The target is an SDR family NAD(P)-dependent oxidoreductase from Paenibacillus.

Target sequence: MKNKVVIVTGAGTGLGKAVAIKLAEEGAQVVLVGRRKEKLQDVAQIIKNSGGQSLIIPADITDQDDVQRLRDQVLEQTGRIDVLINNAQGVQVRTSPFMI

Starting antibody Fv, numbered sequentially along each chain: VH: EVQLVESGPALVKPTQTLTLTCSFSGFSLSDSGVRVSWIRQPPGKALEWLALIAISDDEDYITYSSSLKTRLTISKDTSKSQVVLTMTNMDPVDTATYYCARLGDVSTGEWGAFRLWGRGTLVTVSS VL: QPVLTQPPSASGTPGQRVTISCSGSSSDIGLFDVSWYQQVPGTAPKLLIYGDDDRASGVPDRFSGSKSATSASLAISGLQSEDEADYYCAAPPYSSGSATVFGGGTKLTVL

Here is the predicted structure of the unmutated complex.
């Protein structure tokens, strides 16, 4: 996963949080997505303390305007999207930005 | 070493179109993940972000300052190692030093940081 | 659109510690990675700090960054005469329709 840009939805708690931290430990650039910004900040701090890297984007993935904004913001900040882990709607792994 | 150099006219008349070129050495625009911005600074004033191009294997991502987007076009010329900014309908308030800057690579964690800057080019707009 | 507010000026004497603040107009600055730039008059900006608190290559460790939920800070310890410059913070306030917003800048004078 090193240097891959990985979007994790539902990243603020539970399985999404654990997956995000693990991927960051493996050298991924993790995009933390969820509705509760405070929870995402907690995860980002854990990742930073372990020497990993993350980007926080609060979003409701059931809202199509939020999904479009999320895609645009990730491309602005990273230039790429390599993997999507859609934890908030069941775990799905995608390698195309079109599946957000 | 890696360098960016801005070029273009020093003087532009009101209503004219400004074309600025950012030339690169030490890296390739064909590399995935290269991101370049244009930023301007009016004399004695703050920095203002103008535009970004993020180059990818698939489709480049382009975005503009919302207040200026109708006047701006950013493009690349990979064969010349250049990024080009065009700004239409120039006005005396657009007098500024124009910089191109490369954002840091994703691998270094420099999300949104302008790691390398050109020296800038002063563009004066006067009648 | 979020505005990053910096004091227009700051000053200190050689050897002092000086802090320059960067405040957002909204509570969202805590979500964004903040970067800091030094601009010596007549020159291009130079990256000092990225990721809130990481020093760019070649930047002395007397420069440090920090961030809270509502503001970011650049600290310069052991102030030296060559530190006299303009300092800018920047962040990507995604809600503003701009990829990056710069603060208004702080002119640091070394007395």
């Amino acid at each position: 996963m090193k240097n891959k840009v990985v979007i994790v939805t539902g990243a603020g708690t539970g399985l999404g949080k654990a997956v995000a931290i693990k991927l960051a430990e493996e050298g991924a650039q993790v995009v933390l997505v969820g509705r509760r910004k405070e929870k995402l900040q907690d995860v980002a701090q854990i990742i930073k303390n372990s020497g990993g890297q993350s980007l926080i984007i609060p979003a409701d993935i059931t809202d199509q305007d939020d999904v479009q904004r999320l895609r645009d913001q990730v491309l602005e900040q990273t230039g790429r999207i390599d993997v999507l882990i859609n934890n908030a709607q069941g775990v799905q792994v995608r390698t195309s930005p079109f599946m957000i | 070493e890696v360098q960016l150099v801005e070029s273009g006219p020093a003087l532009v008349k009101p209503t004219q179109t400004l074309t600025l070129t950012c030339s690169f050495s030490g890296f390739s625009l064909s590399d995935s993940g290269v991101r370049v911005s244009w930023i301007r600074q009016p004399p004695g004033k703050a920095l203002e972000w103008l535009a970004l191009i993020a180059i990818s294997d698939d489709e480049d991502y382009i975005t503009y300052s919302s207040s200026l987007k109708t006047r701006l076009t950013i493009s690349k010329d990979t064969s010349k190692s250049q990024v080009v900014l065009t700004m239409t309908n120039m006005d005396p308030v657009d007098t500024a030093t124009y910089y191109c800057a490369r954002l840091g690579d994703v691998s270094t964690g420099e999300w949104g940081a302008f790691r390398l800057w050109g020296r800038g080019t002063l563009v004066t707009v006067s009648s | 659109q979020p505005v990053l507010t910096q004091p227009p000026s700051a000053s200190g004497t050689p050897g002092q510690r000086v802090t320059i603040s960067c405040s957002g107009s909204s509570s969202d600055i805590g979500l964004f990675d903040v970067s800091w730039y030094q601009q010596v008059p007549g020159t291009a900006p130079k990256l000092l700090i990225y990721g809130d608190d990481d020093r760019a290559s070649g930047v002395p460790d007397r420069f440090s960054g920090s961030k809270s939920a509502t503001s970011a800070s650049l600290a310069i310890s052991g102030l030296q005469s060559e530190d006299e410059a303009d300092y800018y913070c920047a962040a990507p306030p995604y809600s503003s329709g701009s990829a990056t917003v710069f603060g208004g800048g702080t002119k640091l004078t070394v007395l």

All structures and binding effects described here are computed, and none has been measured.

## Round 1: H:Y61

Heavy-chain H:Y61 rests against target D72, L75 and E76 and hydrogen-bonds to E76 (unprefixed residues are always the target's). What does Y to L at position H:61 do?

It is expected to reduce affinity sharply, so the starting design remains the current lead. No reliable binding mode emerges, perhaps because leucine cannot cover this helix as a flat ring does.

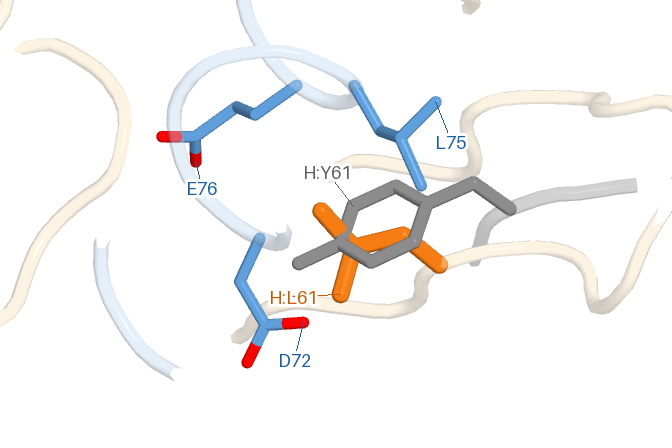
Y to L at position H:61, with the old side chain gray, the new one orange and target D72, L75 and E76 blue. Only one of the repeated predictions is pictured each time, with dashes for its possible hydrogen bonds; a bond that most other predictions lack is treated as absent in the text.

## Round 2: H:Y61

How does Y to F at position H:61 fare against the same three helix residues?

Predicted affinity is about the same, and tyrosine stays. Phenylalanine loses the hydrogen bond but touches all three, suggesting that the ring matters more than its hydroxyl.

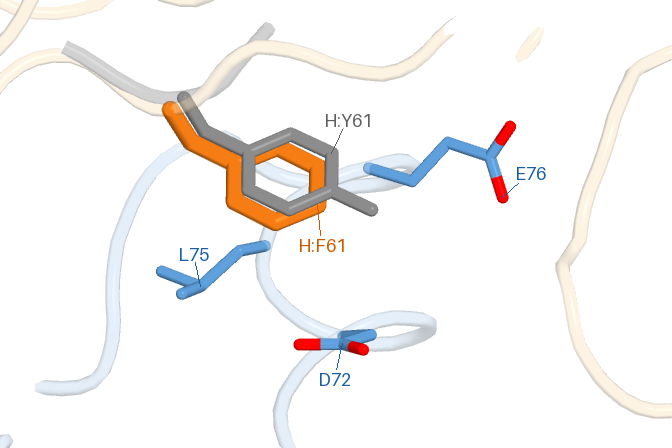
Y to F at position H:61, beside D72, L75 and E76.

## Round 3: H:A54

H:A54, in CDR-H2, only grazes L75 and G79. What follows from A to L at position H:54?

The edit is expected to enhance affinity and joins the current lead. Leucine settles against both residues, probably filling space beside the nonpolar L75 that alanine leaves open.

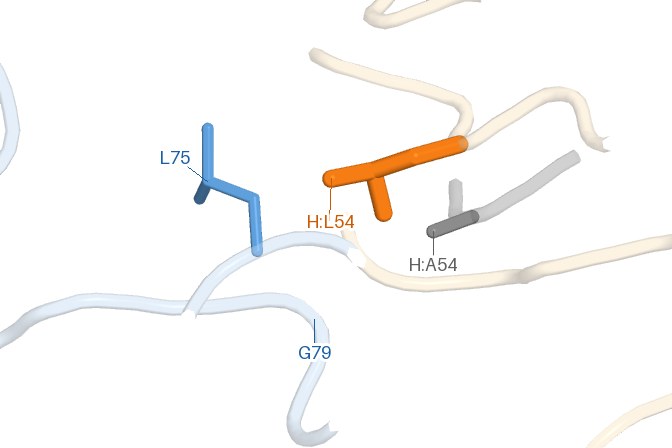
A to L at position H:54, beside L75 and G79.

## Round 4: L:P92

In the light chain's CDR-L3, L:P92 leans on Q77. What happens with P to V at position L:92?

This is expected to hurt badly, and proline stays. The complex cannot be modelled with confidence. Proline's ring restricts the backbone and may hold the loop in shape against Q77.

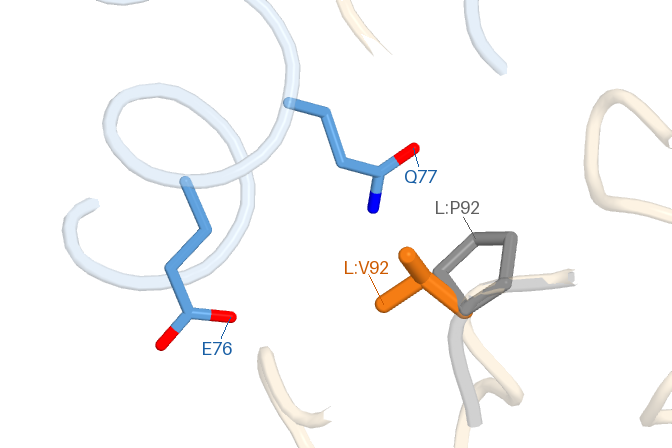
P to V at position L:92, overlaid on the earlier pose near E76 and Q77.

## Round 5: H:V106 and L:Y94

H:V106 touches N3, Q29 and T78, while L:Y94 lies against P58 and hydrogen-bonds to its backbone. What comes of V to G at position H:106 with Y to V at position L:94?

Together they are expected to reduce affinity greatly, and both are dropped. No dependable pose results. Each edit removes side-chain surface that could cover the target, so either may be responsible.

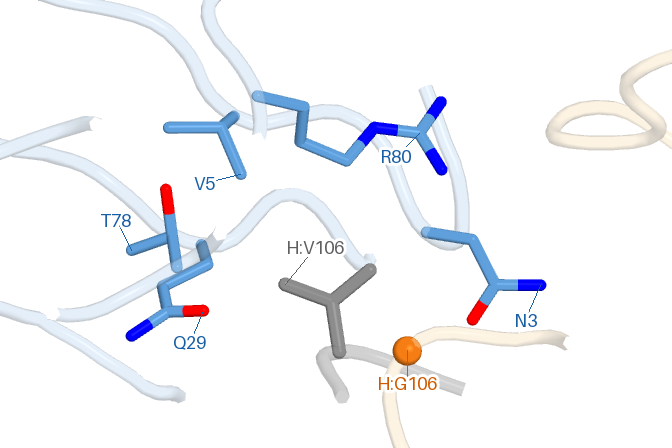
V to G at position H:106, near N3, Q29 and T78.

## Round 6: H:R35

H:R35, in CDR-H1, hydrogen-bonds to the backbone of E76 and Q77 and touches T78 and G79. What does R to S at position H:35 do?

Serine is expected to hurt severely and is discarded. The binder's placement becomes uncertain. Arginine's positive tip suits the carbonyls exposed at a helix's end, which serine is probably too short to reach.

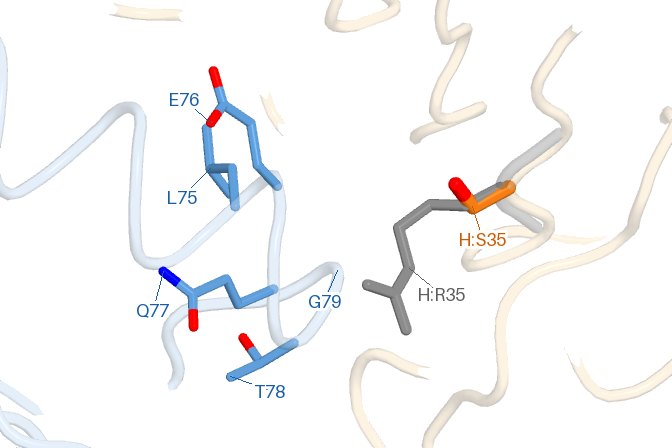
R to S at position H:35, overlaid on the earlier pose beside L75 through G79.

## Round 7: L:D33

L:D33, in CDR-L1, brushes S54. How does D to T at position L:33 fare?

It is expected to help and is carried forward. Threonine just reaches L55, while L:L31 leaves I56 and L:Y94 leaves P58. These contacts do not explain the gain, though removing a charge near the target strand might ease burial.

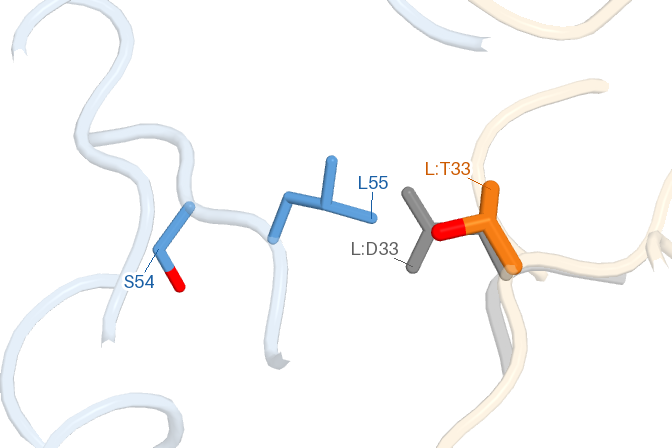
D to T at position L:33, near S54 and L55.

## Round 8: L:A99

L:A99, in CDR-L3, sits against E76. What is the effect of A to Y at position L:99?

Tyrosine is expected to reduce affinity, so alanine remains. The new residue touches E76 and Q77, and its backbone hydrogen-bonds to Q77. Light-chain contacts around I56 and P58 also shift, hinting that the bulk disturbs the wider fit.

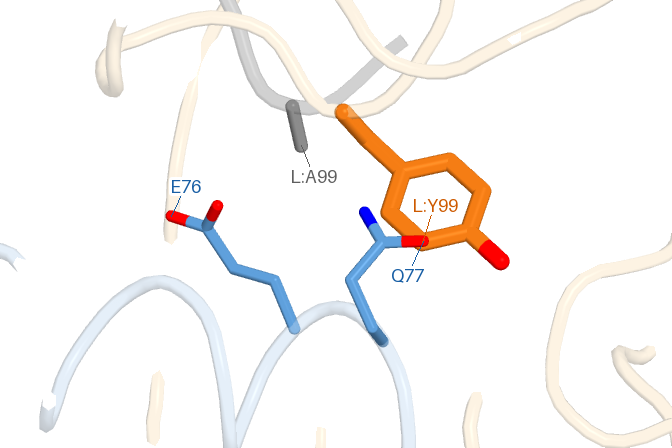
A to Y at position L:99, beside E76 and Q77.

## Round 9: H:L54 and L:P92

H:L54 meets L75 and G79, and L:P92 meets Q77. What if L to R at position H:54 accompanies P to V at position L:92?

The pair is expected to hurt greatly and is set aside, with no convincing pose. The valine edit alone already does comparable harm, so little can be learned about arginine.

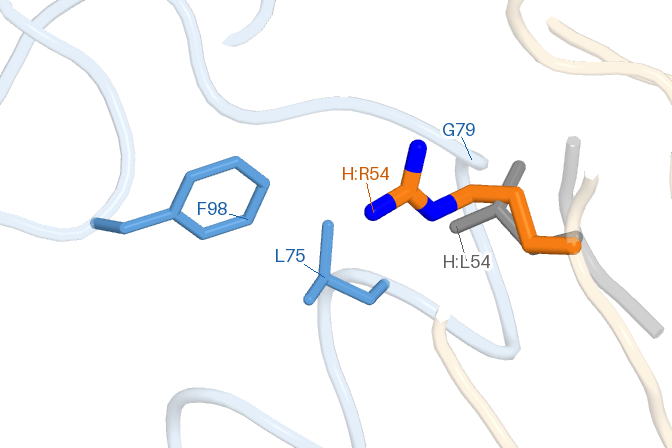
L to R at position H:54, near L75, G79 and F98.

## Round 10: H:W111 and L:G30

H:W111, in CDR-H3, covers Q29, L55 and T78, while L:G30 skims Q41. How do W to F at position H:111 and G to S at position L:30 fare together?

They are expected to reduce affinity, and neither is kept. Phenylalanine retains all three neighbours, and serine hydrogen-bonds to Q41. The smaller ring may bury less surface, or CDR-L1 may need glycine's flexibility.

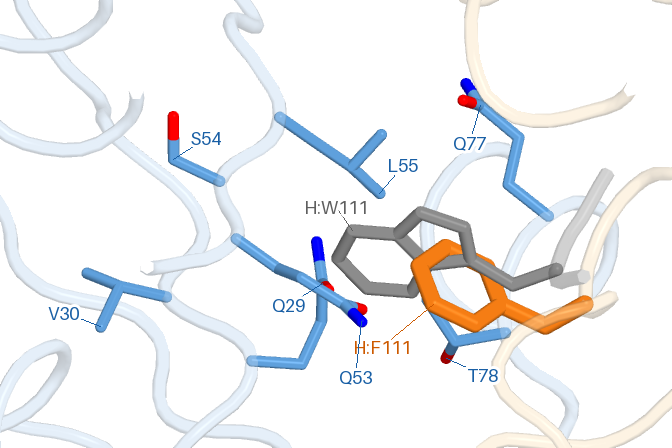
W to F at position H:111, near Q29, L55 and T78.

## Round 11: H:G112

H:G112 shares a backbone-to-backbone hydrogen bond with Q77. What does G to S at position H:112 bring?

Serine is expected to enhance affinity and enters the current lead. It loses that bond and only grazes Q77, so the contacts offer no explanation. Possibly it steadies CDR-H3 by limiting backbone motion.

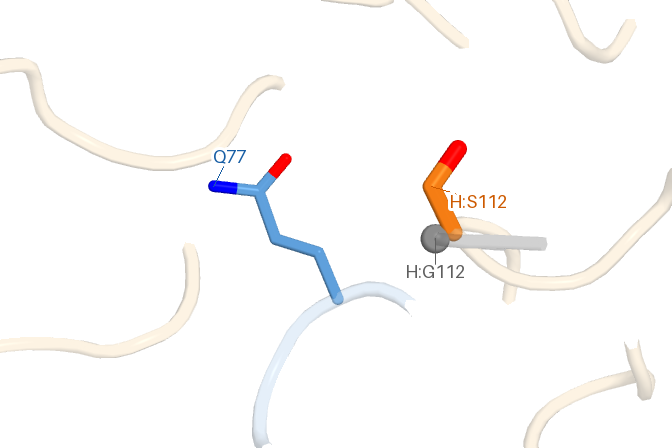
G to S at position H:112, beside Q77.

## Round 12: L:D54

L:D54, in CDR-L2, has no lasting contact with the target. What about D to N at position L:54?

Little change in affinity is expected, and the current lead stands. Asparagine also stays clear of the target, so this charge appears unimportant.

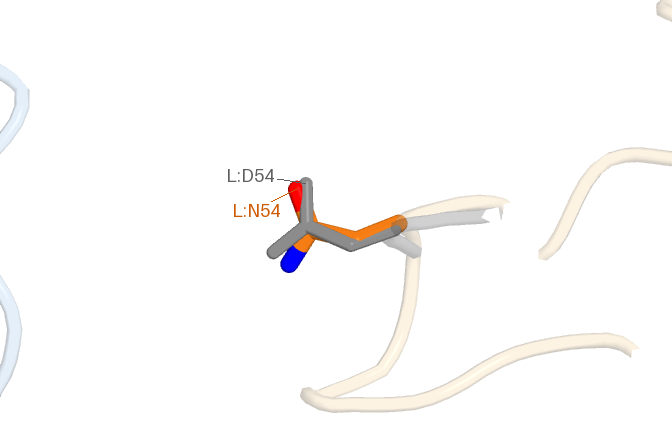
D to N at position L:54, with no target residue close enough to draw.

## Round 13: H:L52 and L:A99

H:L52 lightly touches E76, and L:A99 rests on it. What results from L to W at position H:52 plus A to Q at position L:99?

The combination is expected to reduce affinity steeply and is dropped. No trustworthy pose is found. Two larger side chains may crowd E76, though their effects cannot be separated.

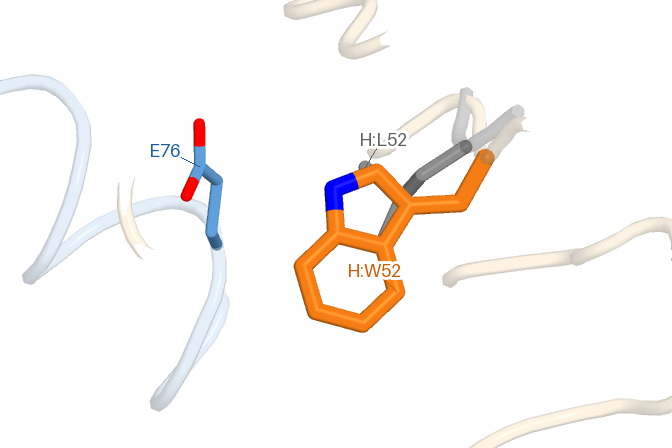
L to W at position H:52, overlaid on the earlier pose near E76.

## Round 14: H:L54

With H:L54 lying against L75 and G79, what does L to Q at position H:54 do?

Glutamine is expected to hurt badly, so leucine stays. The model finds no settled arrangement. Since glutamine is similar in size but polar, this spot seems to need nonpolar character as well as bulk.

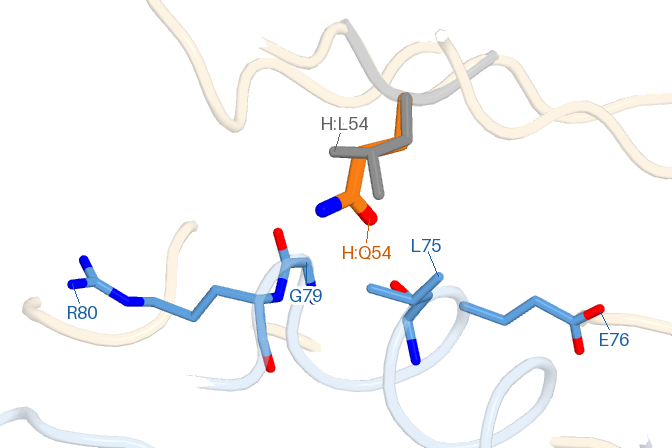
L to Q at position H:54, overlaid on the earlier pose near L75 and G79.

## Round 15: H:I55 and L:D28

H:I55 makes no consistent target contact, while L:D28 forms a salt bridge with K37. What follows from I to V at position H:55 with D to N at position L:28?

Affinity is expected to stay roughly level, leaving the current lead unchanged. Neither new residue engages the target. The lost bridge may be offset as L:G30 hydrogen-bonds to Q41 and L:F32 meets L55 and Q77.

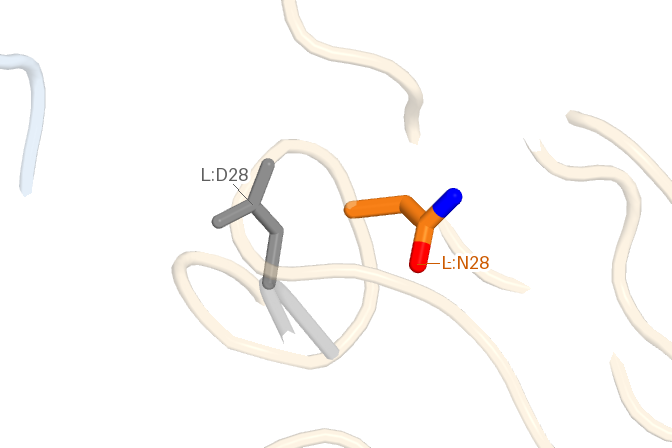
D to N at position L:28, with the old binder overlaid on the new pose and no target residue nearby.

## Round 16: H:R115 and L:D28

H:R115, in CDR-H3, has no regular target partner, and L:D28 still pairs with K37. How does R to D at position H:115 fare with D to N at position L:28?

This pairing is expected to help, and both edits are kept. Neither new residue holds onto the target, but L:S26 hydrogen-bonds to K37, L:G30 bonds to Q41, and L:F32 meets L55. Some CDR-H3 contacts with N3, V5 and Q29 disappear. Comparison with round 15 points tentatively to H:D115, perhaps acting through loop shape or overall charge.

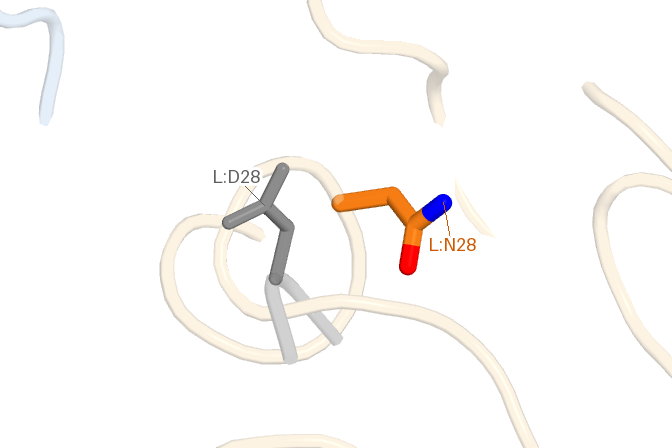
D to N at position L:28, with the old binder superimposed on the new pose and no target residue in range.

## Round 17: H:L54 and L:S26

H:L54 contacts L75 and G79, and L:S26 hydrogen-bonds to K37. What happens with L to K at position H:54 and S to G at position L:26?

These edits are expected to reduce affinity drastically, and neither survives. No reliable pose emerges. Lysine may suit the nonpolar spot as poorly as glutamine, although losing serine could also contribute.

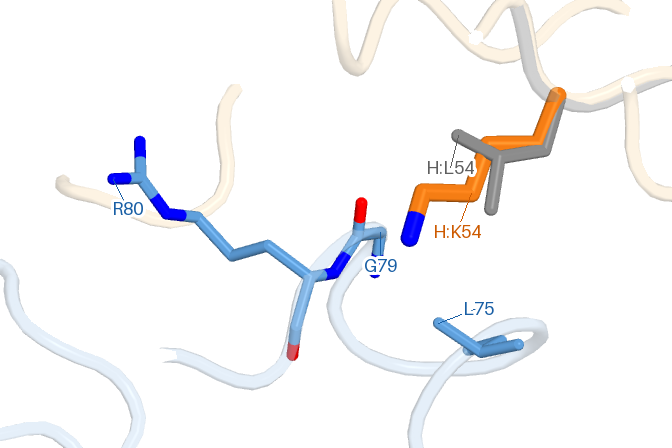
L to K at position H:54, overlaid on the earlier pose near L75, G79 and R80.

## Round 18: H:G109

The backbone of H:G109, in CDR-H3, hydrogen-bonds to Q53. What does G to E at position H:109 do?

It is expected to hurt greatly, and glycine remains. Glutamate makes no stable target contact, so the bond is lost. The loop may need a backbone shape that glycine adopts most easily.

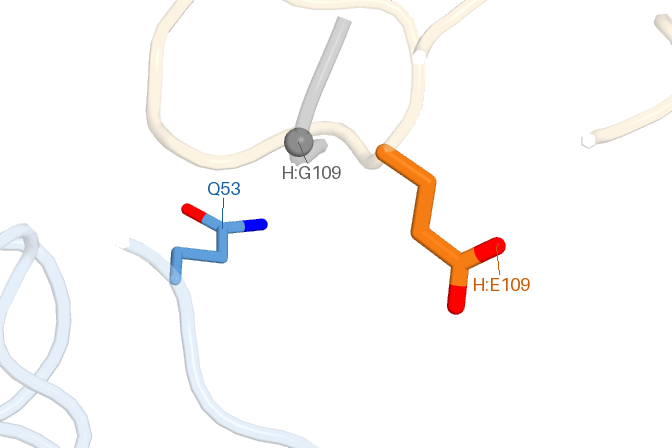
G to E at position H:109, near Q53.

## What this target wants

The best design comes from round 16 and is predicted to bind far better than the start. It carries A to L at position H:54, G to S at position H:112, R to D at position H:115, D to N at position L:28 and D to T at position L:33.

Final sequence: VH: EVQLVESGPALVKPTQTLTLTCSFSGFSLSDSGVRVSWIRQPPGKALEWLALILISDDEDYITYSSSLKTRLTISKDTSKSQVVLTMTNMDPVDTATYYCARLGDVSTGEWSAFDLWGRGTLVTVSS VL: QPVLTQPPSASGTPGQRVTISCSGSSSNIGLFTVSWYQQVPGTAPKLLIYGDDDRASGVPDRFSGSKSATSASLAISGLQSEDEADYYCAAPPYSSGSATVFGGGTKLTVL

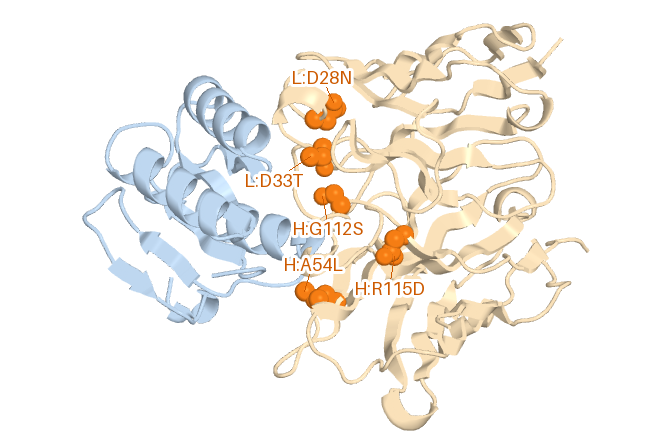
The final complex, with the target pale blue, the binder pale orange and the changed side chains as orange spheres.

The predictions favor a close fit around the target's helix end and adjoining loop, from D72 to G79. That means arginine at H:35 to bond with the backbone, an aromatic ring at H:61, nonpolar leucine at H:54 and proline at L:92.

Alongside, H:V106 and H:W111 cover Q29, L55 and T78, while glycine is preferred at H:109, next to Q53. L:L31 and L:F32 add nonpolar contact from L55 to P58, and L:S26, L:G30 and L:D53 supply polar partners for K37, Q41 and K48, although their separate contributions are untested.

The predictions disfavor polar replacements at H:54, a short side chain at H:35, loss of the ring at H:61 and added bulk at L:99. They also favor some residues that scarcely reach the target, such as L:T33 and H:S112, so extra contacts alone are a poor guide to predicted affinity.